Mutating a minibinder against a DUF86 domain-containing protein

The target, a DUF86 domain-containing protein from Candidatus Woesearchaeota: MKDSLEKANDELKRVDHLIYVSLKYTRTCDIFKSILERMISSIEFMLDALLINLQEQNKIEEIPQQPIAKSNIAKEHYDDEVIREMAGLLVRLRQINRAPFERAREFRRHVTMTVKLESEIIEINIDNITEYYKKIKDYYAYVNKMFGEEE

The starting 69-residue minibinder: QPRVTQEDVENYKARIARTEGLRSNPEGAQFLRLMTGRLNMTAAQAVEYDLARYRKVLAEYEAALAAQQ

A model of the two together, with the target as the first chain:
């Protein structure tokens, strides 16, 4: 449980570095892809912690390997709107990460990754991915506080 | 029981302030809606959804902090 939360935090520290260091020097859509991948990984590690908790309570026997199954189990067993929304973000971010995208204005402050979903378009830029990263950190802080045992 | 700190409370206040800023930022509100997959509501509704959630947690944290004193 604590090990999985530590891994989730490590992924978020890597996102922090990608945003505040790497994008300062290398403004490419490849960095946006790395950020998405690390955020997805962080959420999956948070789900791992939540599922380990269920396993320790004998509410489930095994933790599945598939991320969508982890999301479904968390939604089924936690009566908590924040947890259910976070679990749903895993599925949504994986959809976004798999979608085709176009590159614009690379190596400039206005670098843009335009993600083409079936019925919508998402324009990712430095400012809005930075604000979204803060939202993922908010989920981490929430989950981490749930399992805090310190005085 | 997890310990709540004044920093926890201040962090939630900052989250609320950031999210309130989206009320006057239609592009940011739409980005939030799209990235969270809240396609069955408007961008403004997506902002208010987050605000309600953050305010609920803030209230819980403020009560916990007061009880620890």
């Amino acid at each position: 449980m604590k090990d999985s939360l530590e891994k989730a935090n490590d992924e978020l520290k890597r996102v922090d570095h990608l945003i505040y260091v790497s994008l300062k020097y290398t403004r490419t859509c490849d960095i946006f892809k790395s950020i998405l991948e690390r955020m997805i990984s962080s959420i999956e590690f948070m789900l791992d912690a939540l599922l380990i908790n269920l396993q320790e309570q004998n509410k489930i026997e095994e933790i599945p390997q598939q991320p969508i199954a982890k999301s479904n189990i968390a939604k089924e067993h936690y009566d908590d709107e924040v947890i259910r929304e976070m679990a749903g973000l895993l599925v949504r971010l994986r959809q976004i990460n798999r979608a085709p995208f176009e590159r614009a204005r690379e190596f400039r402050r206005h670098v843009t990754m335009t993600v083409k979903l079936e019925s919508e378009i998402i324009e990712i830029n430095i400012d809005n991915i930075t604000e979204y990263y803060k939202k993922i950190k908010d989920y981490y802080a929430y989950v981490n506080k749930m399992f805090g045992e310190e005085e | 029981q997890p310990r709540v700190t004044q920093e926890d409370v201040e962090n939630y206040k900052a989250r609320i302030a950031r999210t309130e800023g989206l009320r006057s930022n239609p592009e940011g509100a739409q980005f939030l809606r799209l990235m969270t997959g809240r396609l069955n509501m408007t961008a403004a509704q997506a902002v208010e959804y987050d605000l309600a959630r953050y305010r609920k947690v803030l209230a819980e944290y403020e009560a916990a902090l007061a009880a620890q004193q």

The target site included a hydrophobic patch around Leu93, Ile96, Ile122 and Tyr132, which faced binder helix 2. Binder helix 1 met the target's charged Glu131, Lys134, Asp138 and Lys145, while helix 3 reached its Glu81, Glu85 and Lys135. All structures and effects described here came from computation, not experiment. Each trial mutated the current lead, initially the starting binder.

In trial 1, p.Thr42Ser + p.Arg53Leu was predicted to weaken binding greatly. Binder Arg53, on helix 3, had formed a salt bridge with target Glu85, while loop residue Thr42 had no lasting contact. The variant could not be placed reliably, leaving the cause unclear.

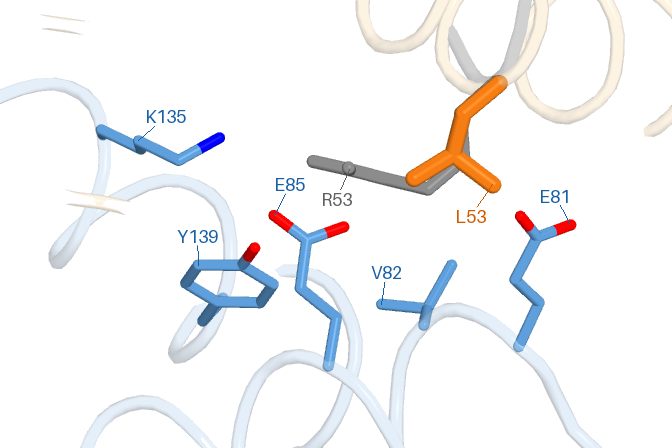
p.Arg53Leu overlaid on the starting pose near target Glu85 and Lys135, with the old side chain gray, the new one orange and target residues blue. Only one of the repeated predictions is pictured each time, with dashes for its possible hydrogen bonds; the text follows the consensus of the predictions, so the two can differ.

In trial 2, p.Met35Phe + p.Glu60Tyr was predicted to strengthen binding and became the current lead. On binder helix 2, Met35 had touched target Ile96, Ile122 and Tyr132; phenylalanine dropped Ile122 but added Leu89, Leu93 and Ile124. Its broad ring probably filled the patch better. Binder position 60 made no steady contact in either form, although its contribution was not isolated.

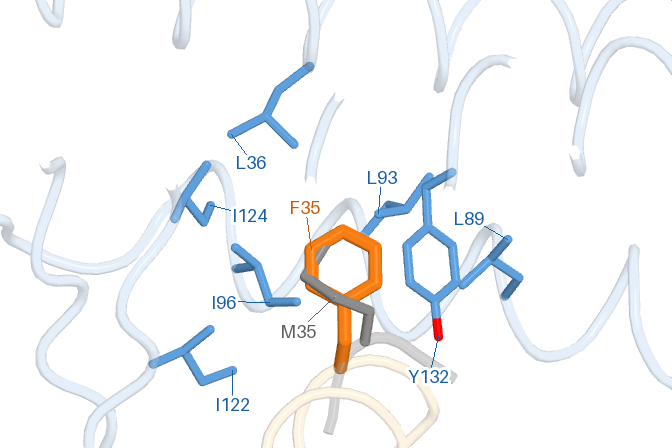
p.Met35Phe among target Leu89, Leu93, Ile96, Ile124 and Tyr132.

Trial 3, p.Arg3Asn + p.Phe35Tyr, was predicted to be very harmful, and no dependable binding arrangement emerged. Burying a hydroxyl in the hydrophobic patch may have been costly, but the binder also gave up Arg3, which had paired with target Glu151.

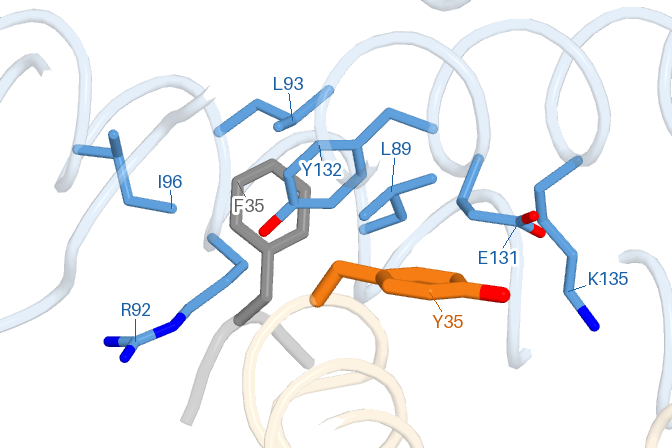
p.Phe35Tyr near target Leu89, Leu93, Ile96 and Tyr132.

Trial 4, p.Arg18Glu + p.Arg53Leu, was predicted to stabilize the complex and was carried forward. On binder helix 1, Arg18 had paired with target Glu131 beside the like-charged Lys134; glutamate reversed those relationships. Binder Leu53 lost the salt bridge to target Glu85 but lay against Glu81, Val82 and Glu85, plausibly suiting the nonpolar valine. The same leucine had appeared in trial 1, a reminder that a pair's outcome cannot be assigned to either member.

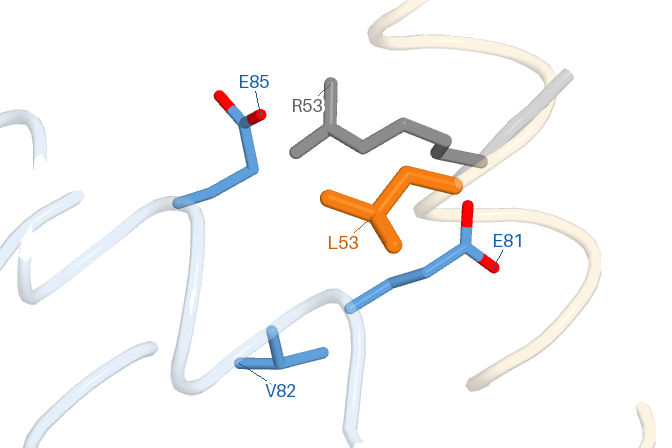
p.Arg53Leu beside target Glu81, Val82 and Glu85.

In trial 5, p.Gly37Tyr was predicted to destabilize the complex severely. The binder's loop glycine had only grazed target Arg92. Tyrosine hydrogen-bonded to target Glu85 and touched Gly88, but binder Phe31 lost target Ile122 and Ile124. The loop may have needed glycine's small size or flexibility to seat helix 2.

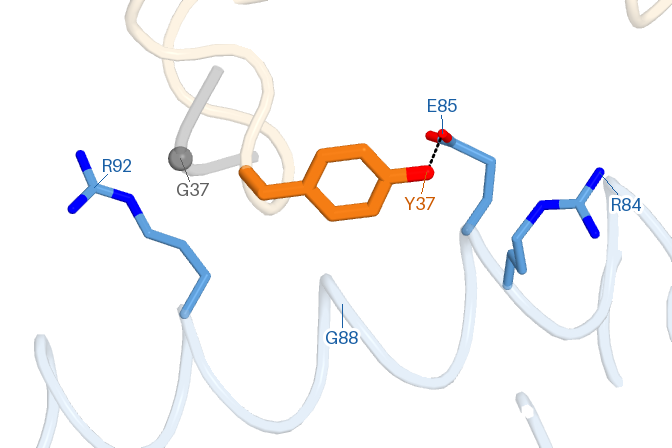
p.Gly37Tyr near target Glu85, Gly88 and Arg92.

Trial 6, p.Phe31Asp + p.Leu34Gln, was predicted to be harmless but offered no gain and was not kept. Binder Asp31 gave up packing against target Ile122 and Ile124 and hydrogen-bonded to Asn128. Binder Gln34 lost target Glu120, kept its backbone bond to Arg92 and added a hydrogen bond to the Ile121 backbone. The polar contacts may have offset the lost packing.

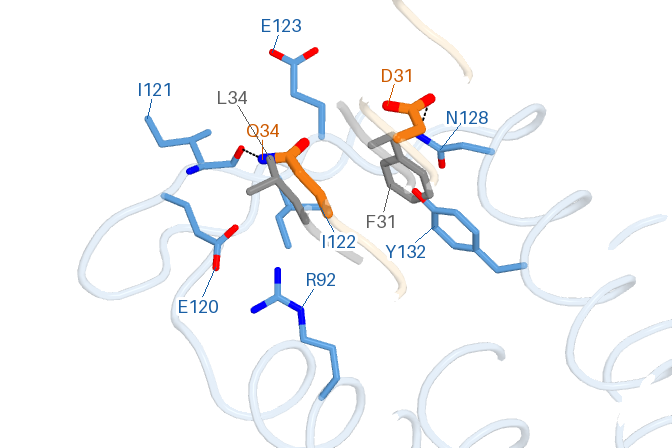
p.Phe31Asp + p.Leu34Gln near target Arg92, Ile121, Ile122 and Asn128.

In trial 7, p.Pro2Lys + p.Phe35Leu was predicted to weaken binding. Binder Lys2 reached target Asn144 and Gly148 as well as Lys145. Binder Leu35 kept target Leu93 and Tyr132 but lost Leu36 and Ile96, suggesting that it filled the patch less completely.

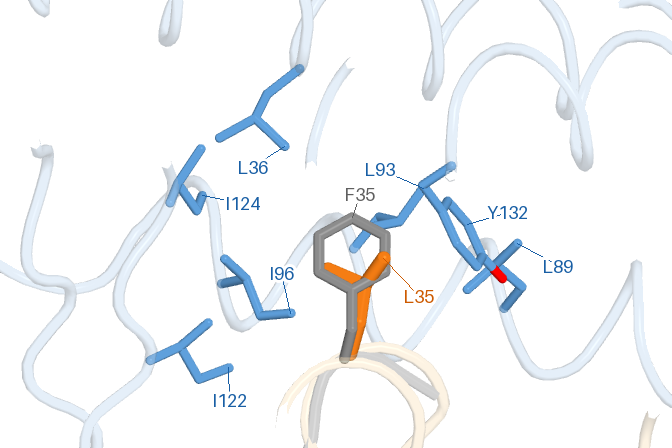
p.Phe35Leu among target Leu36, Leu93, Ile96 and Tyr132.

Trial 8, p.Arg15Gln + p.Asp50Asn, was predicted to be harmful. Salt bridges from binder Arg15 to target Asp138 and from binder Asp50 to target Lys135 both became hydrogen bonds. This trial alone could not show which lost charge mattered.

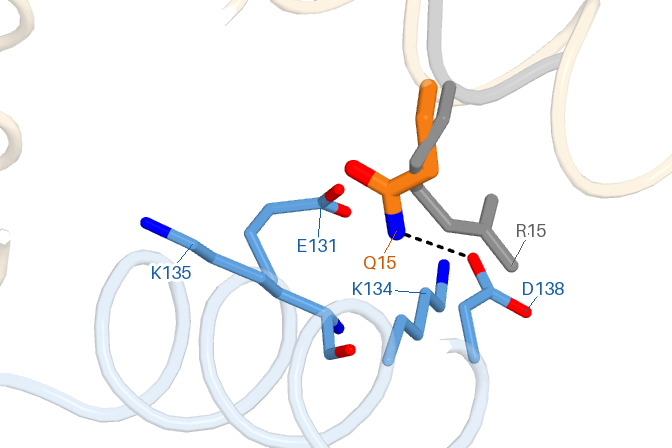
p.Arg15Gln near target Lys134, Lys135 and Asp138.

For trial 9, p.Glu18Ser + p.Asp50Gly, the prediction was much weaker binding. The salt bridges to target Lys134 and Lys135 disappeared without replacement, and the binder shifted on the target. Glycine may also have loosened helix 3.

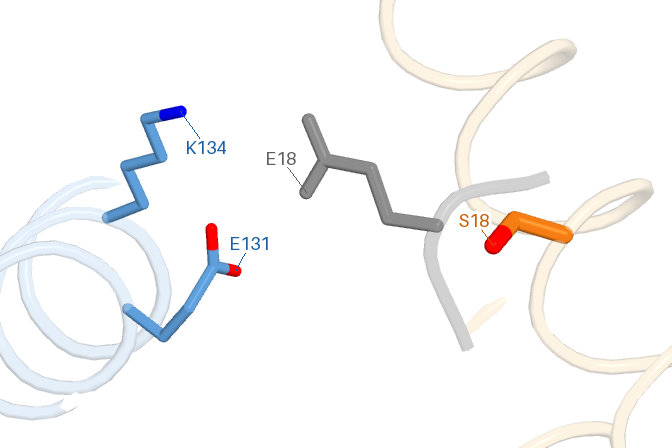
p.Glu18Ser beside target Glu131 and Lys134.

In trial 10, p.Phe31Tyr + p.Leu32Phe was predicted to destabilize the complex greatly. Binder Tyr31 left target Ile122, Ile124 and Asn128 and formed hydrogen bonds with Glu123 and Tyr132, while binder position 32 still rested against target Tyr132. The bulkier side chains may have disturbed the fit of helix 2.

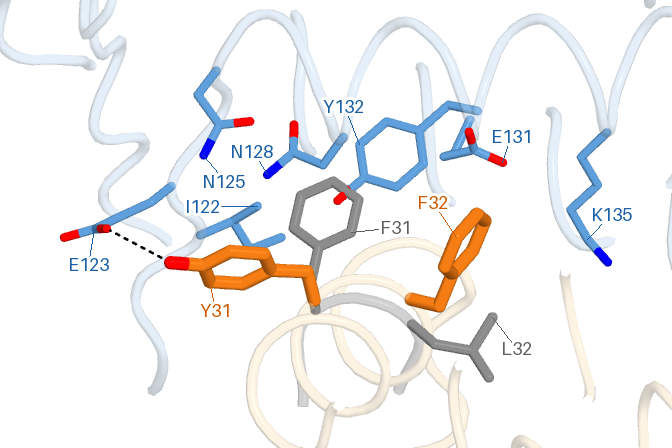
p.Phe31Tyr + p.Leu32Phe near target Ile122, Glu123, Asn128 and Tyr132.

Trial 11, p.Phe35Leu + p.Tyr61Met, was predicted to weaken binding sharply. Binder Leu35 again failed to reach target Leu36, and Met61, on helix 3, lost tyrosine's glancing contact with target Tyr142 and Lys145. Both leucine variants pointed to a preference for phenylalanine at position 35, though neither isolated it.

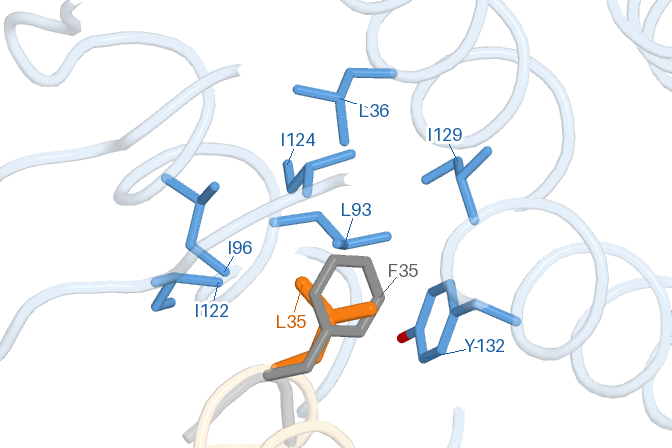
p.Phe35Leu with target Leu36, Leu93, Ile96 and Tyr132.

In trial 12, p.Phe31Thr + p.Asp50Tyr was predicted to be highly harmful. Binder Thr31 lost target Ile122 and Ile124. Binder Tyr50 hydrogen-bonded to target Glu85 and touched Lys135 but could not pair with its charge. Since trial 6 had tolerated similar lost packing, position 50 seemed the likelier cause.

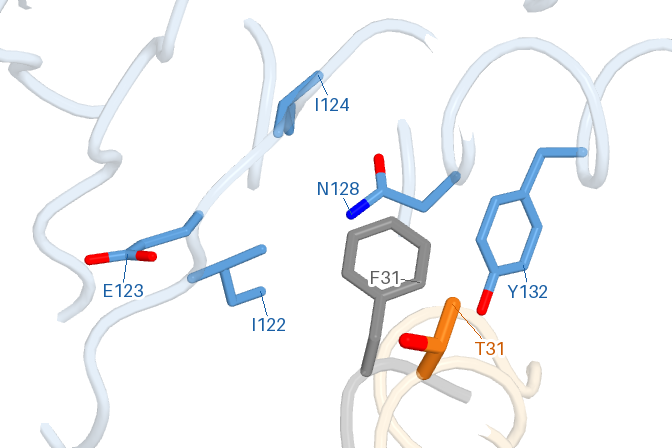
p.Phe31Thr near target Ile122, Ile124, Asn128 and Tyr132.

Trial 13, p.Leu32Asn + p.Arg38Ile, was predicted to destabilize the complex badly, leaving the binder's placement uncertain. Its Leu32 had packed against target Tyr132, and its Arg38 had paired with target Glu85. Removing either the nonpolar surface or the positive charge could have been responsible.

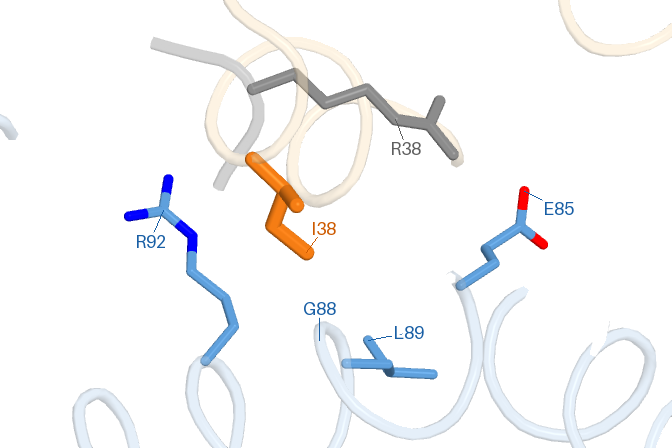
p.Arg38Ile near target Glu85, Leu89 and Arg92.

With p.Asp8Ser + p.Phe31Tyr in trial 14, predicted binding fell steeply, and the new contacts could not be trusted. Serine lacked the charge that had linked binder Asp8 to target Lys145, while tyrosine added a hydroxyl to a ring that had lain against target Ile122 and Ile124. Either could have contributed.

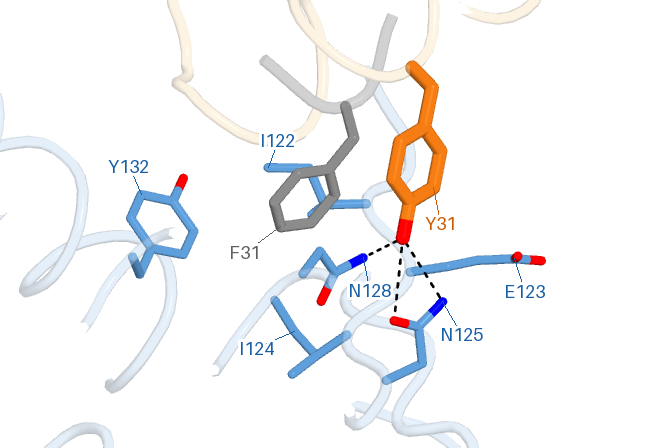
p.Phe31Tyr beside target Ile122, Ile124 and Asn128.

Trial 15, p.Arg38Lys, was predicted to leave binding about the same, so the current lead stayed. Lysine preserved the binder loop's salt bridge to target Glu85, suggesting that charge mattered more here than arginine's shape.

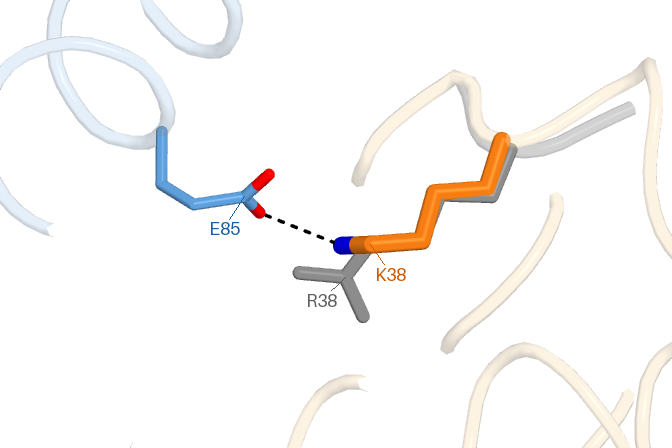
p.Arg38Lys beside target Glu85.

In trial 16, p.Tyr12Phe + p.Arg15Phe was predicted to be very harmful and gave no reliable model of the complex. Binder Tyr12 had brushed target Asp138 and Tyr142, and binder Arg15 had paired with that aspartate. Nonpolar rings were probably poor partners for this charged surface.

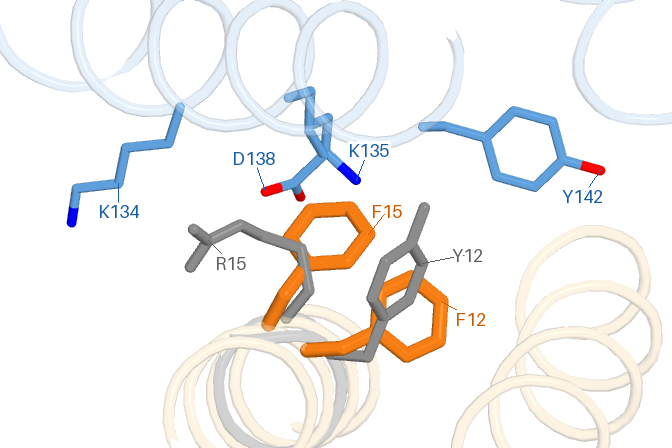
p.Tyr12Phe + p.Arg15Phe overlaid on the current lead's pose near target Lys134, Asp138 and Tyr142.

Trial 17, p.Arg15Gln alone, was predicted to strengthen binding and became the current lead. Binder Gln15 replaced the salt bridge to target Asp138 with a hydrogen bond and no longer touched Lys134. A neutral amide may have suited an aspartate flanked by lysines better than another positive charge did. This also implicated p.Asp50Asn in the setback of trial 8.

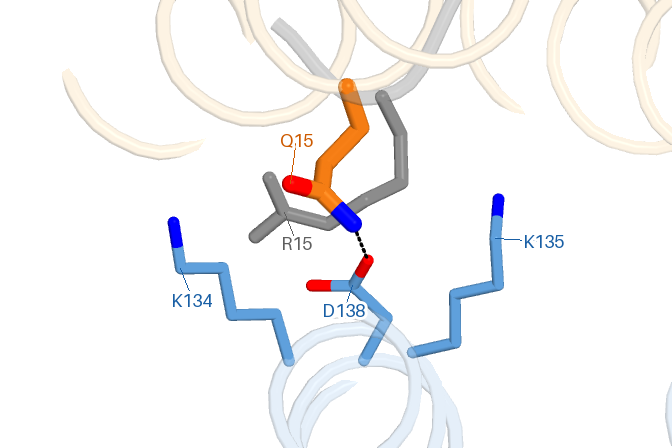
p.Arg15Gln with target Lys134, Lys135 and Asp138.

In trial 18, p.Tyr54Trp was predicted to be neutral and was not adopted. On binder helix 3, tryptophan lost tyrosine's hydrogen bond to target Asp138 but extended its packing to Val82 and Tyr139, apparently an even exchange.

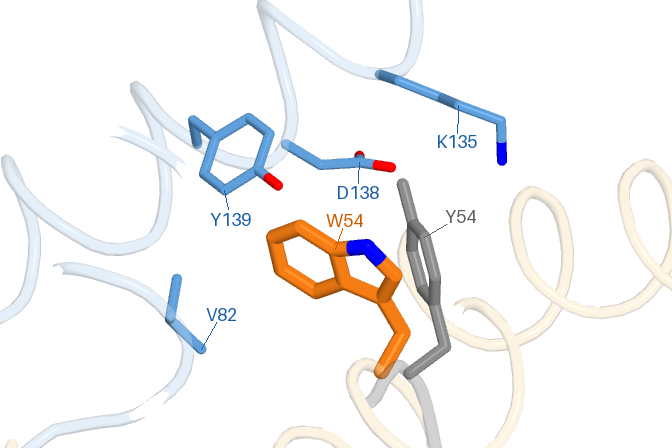
p.Tyr54Trp near target Val82, Asp138 and Tyr139.

The best design came from trial 17 and was predicted to bind far more strongly than the starting one. It carried p.Arg15Gln + p.Arg18Glu + p.Met35Phe + p.Arg53Leu + p.Glu60Tyr.

Its sequence: QPRVTQEDVENYKAQIAETEGLRSNPEGAQFLRLFTGRLNMTAAQAVEYDLALYRKVLAYYEAALAAQQ

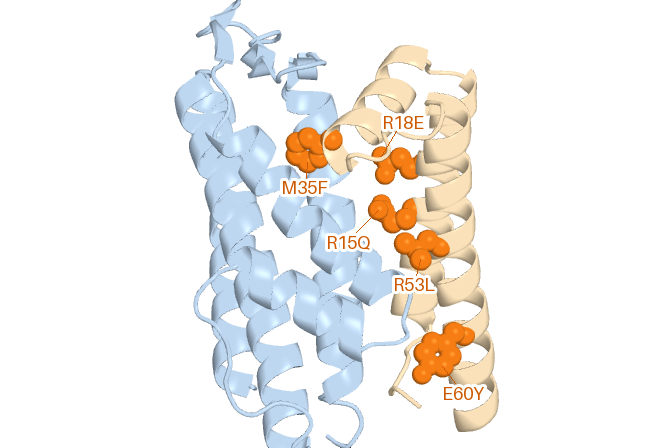
The final complex, with the target pale blue, the binder pale orange and side chains that differ from the start as orange spheres.

Overall, the predictions favored a binder with phenylalanine at position 35, seated among target Leu36, Leu93, Ile96, Ile129 and Tyr132. Binder Phe31, Leu32 and Leu34 surrounded it, although positions 31 and 34 together tolerated hydrogen-bonding replacements. Around this core, the favored designs matched charges: binder Asp50 with target Lys135, binder Arg38 or Lys38 with target Glu85, and, on less direct evidence, binder Asp8 and Glu18 with target Lys145 and Lys134. They had neutral glutamine at position 15 facing target Asp138, leucine at 53 against target Val82, and tyrosine or tryptophan at 54.

The predictions argued against tyrosine in place of binder Gly37 and against removing the charge at position 50. From paired mutations only, they also disfavored leucine or tyrosine at 35, tyrosine at 31, and nonpolar side chains at 15 and 38.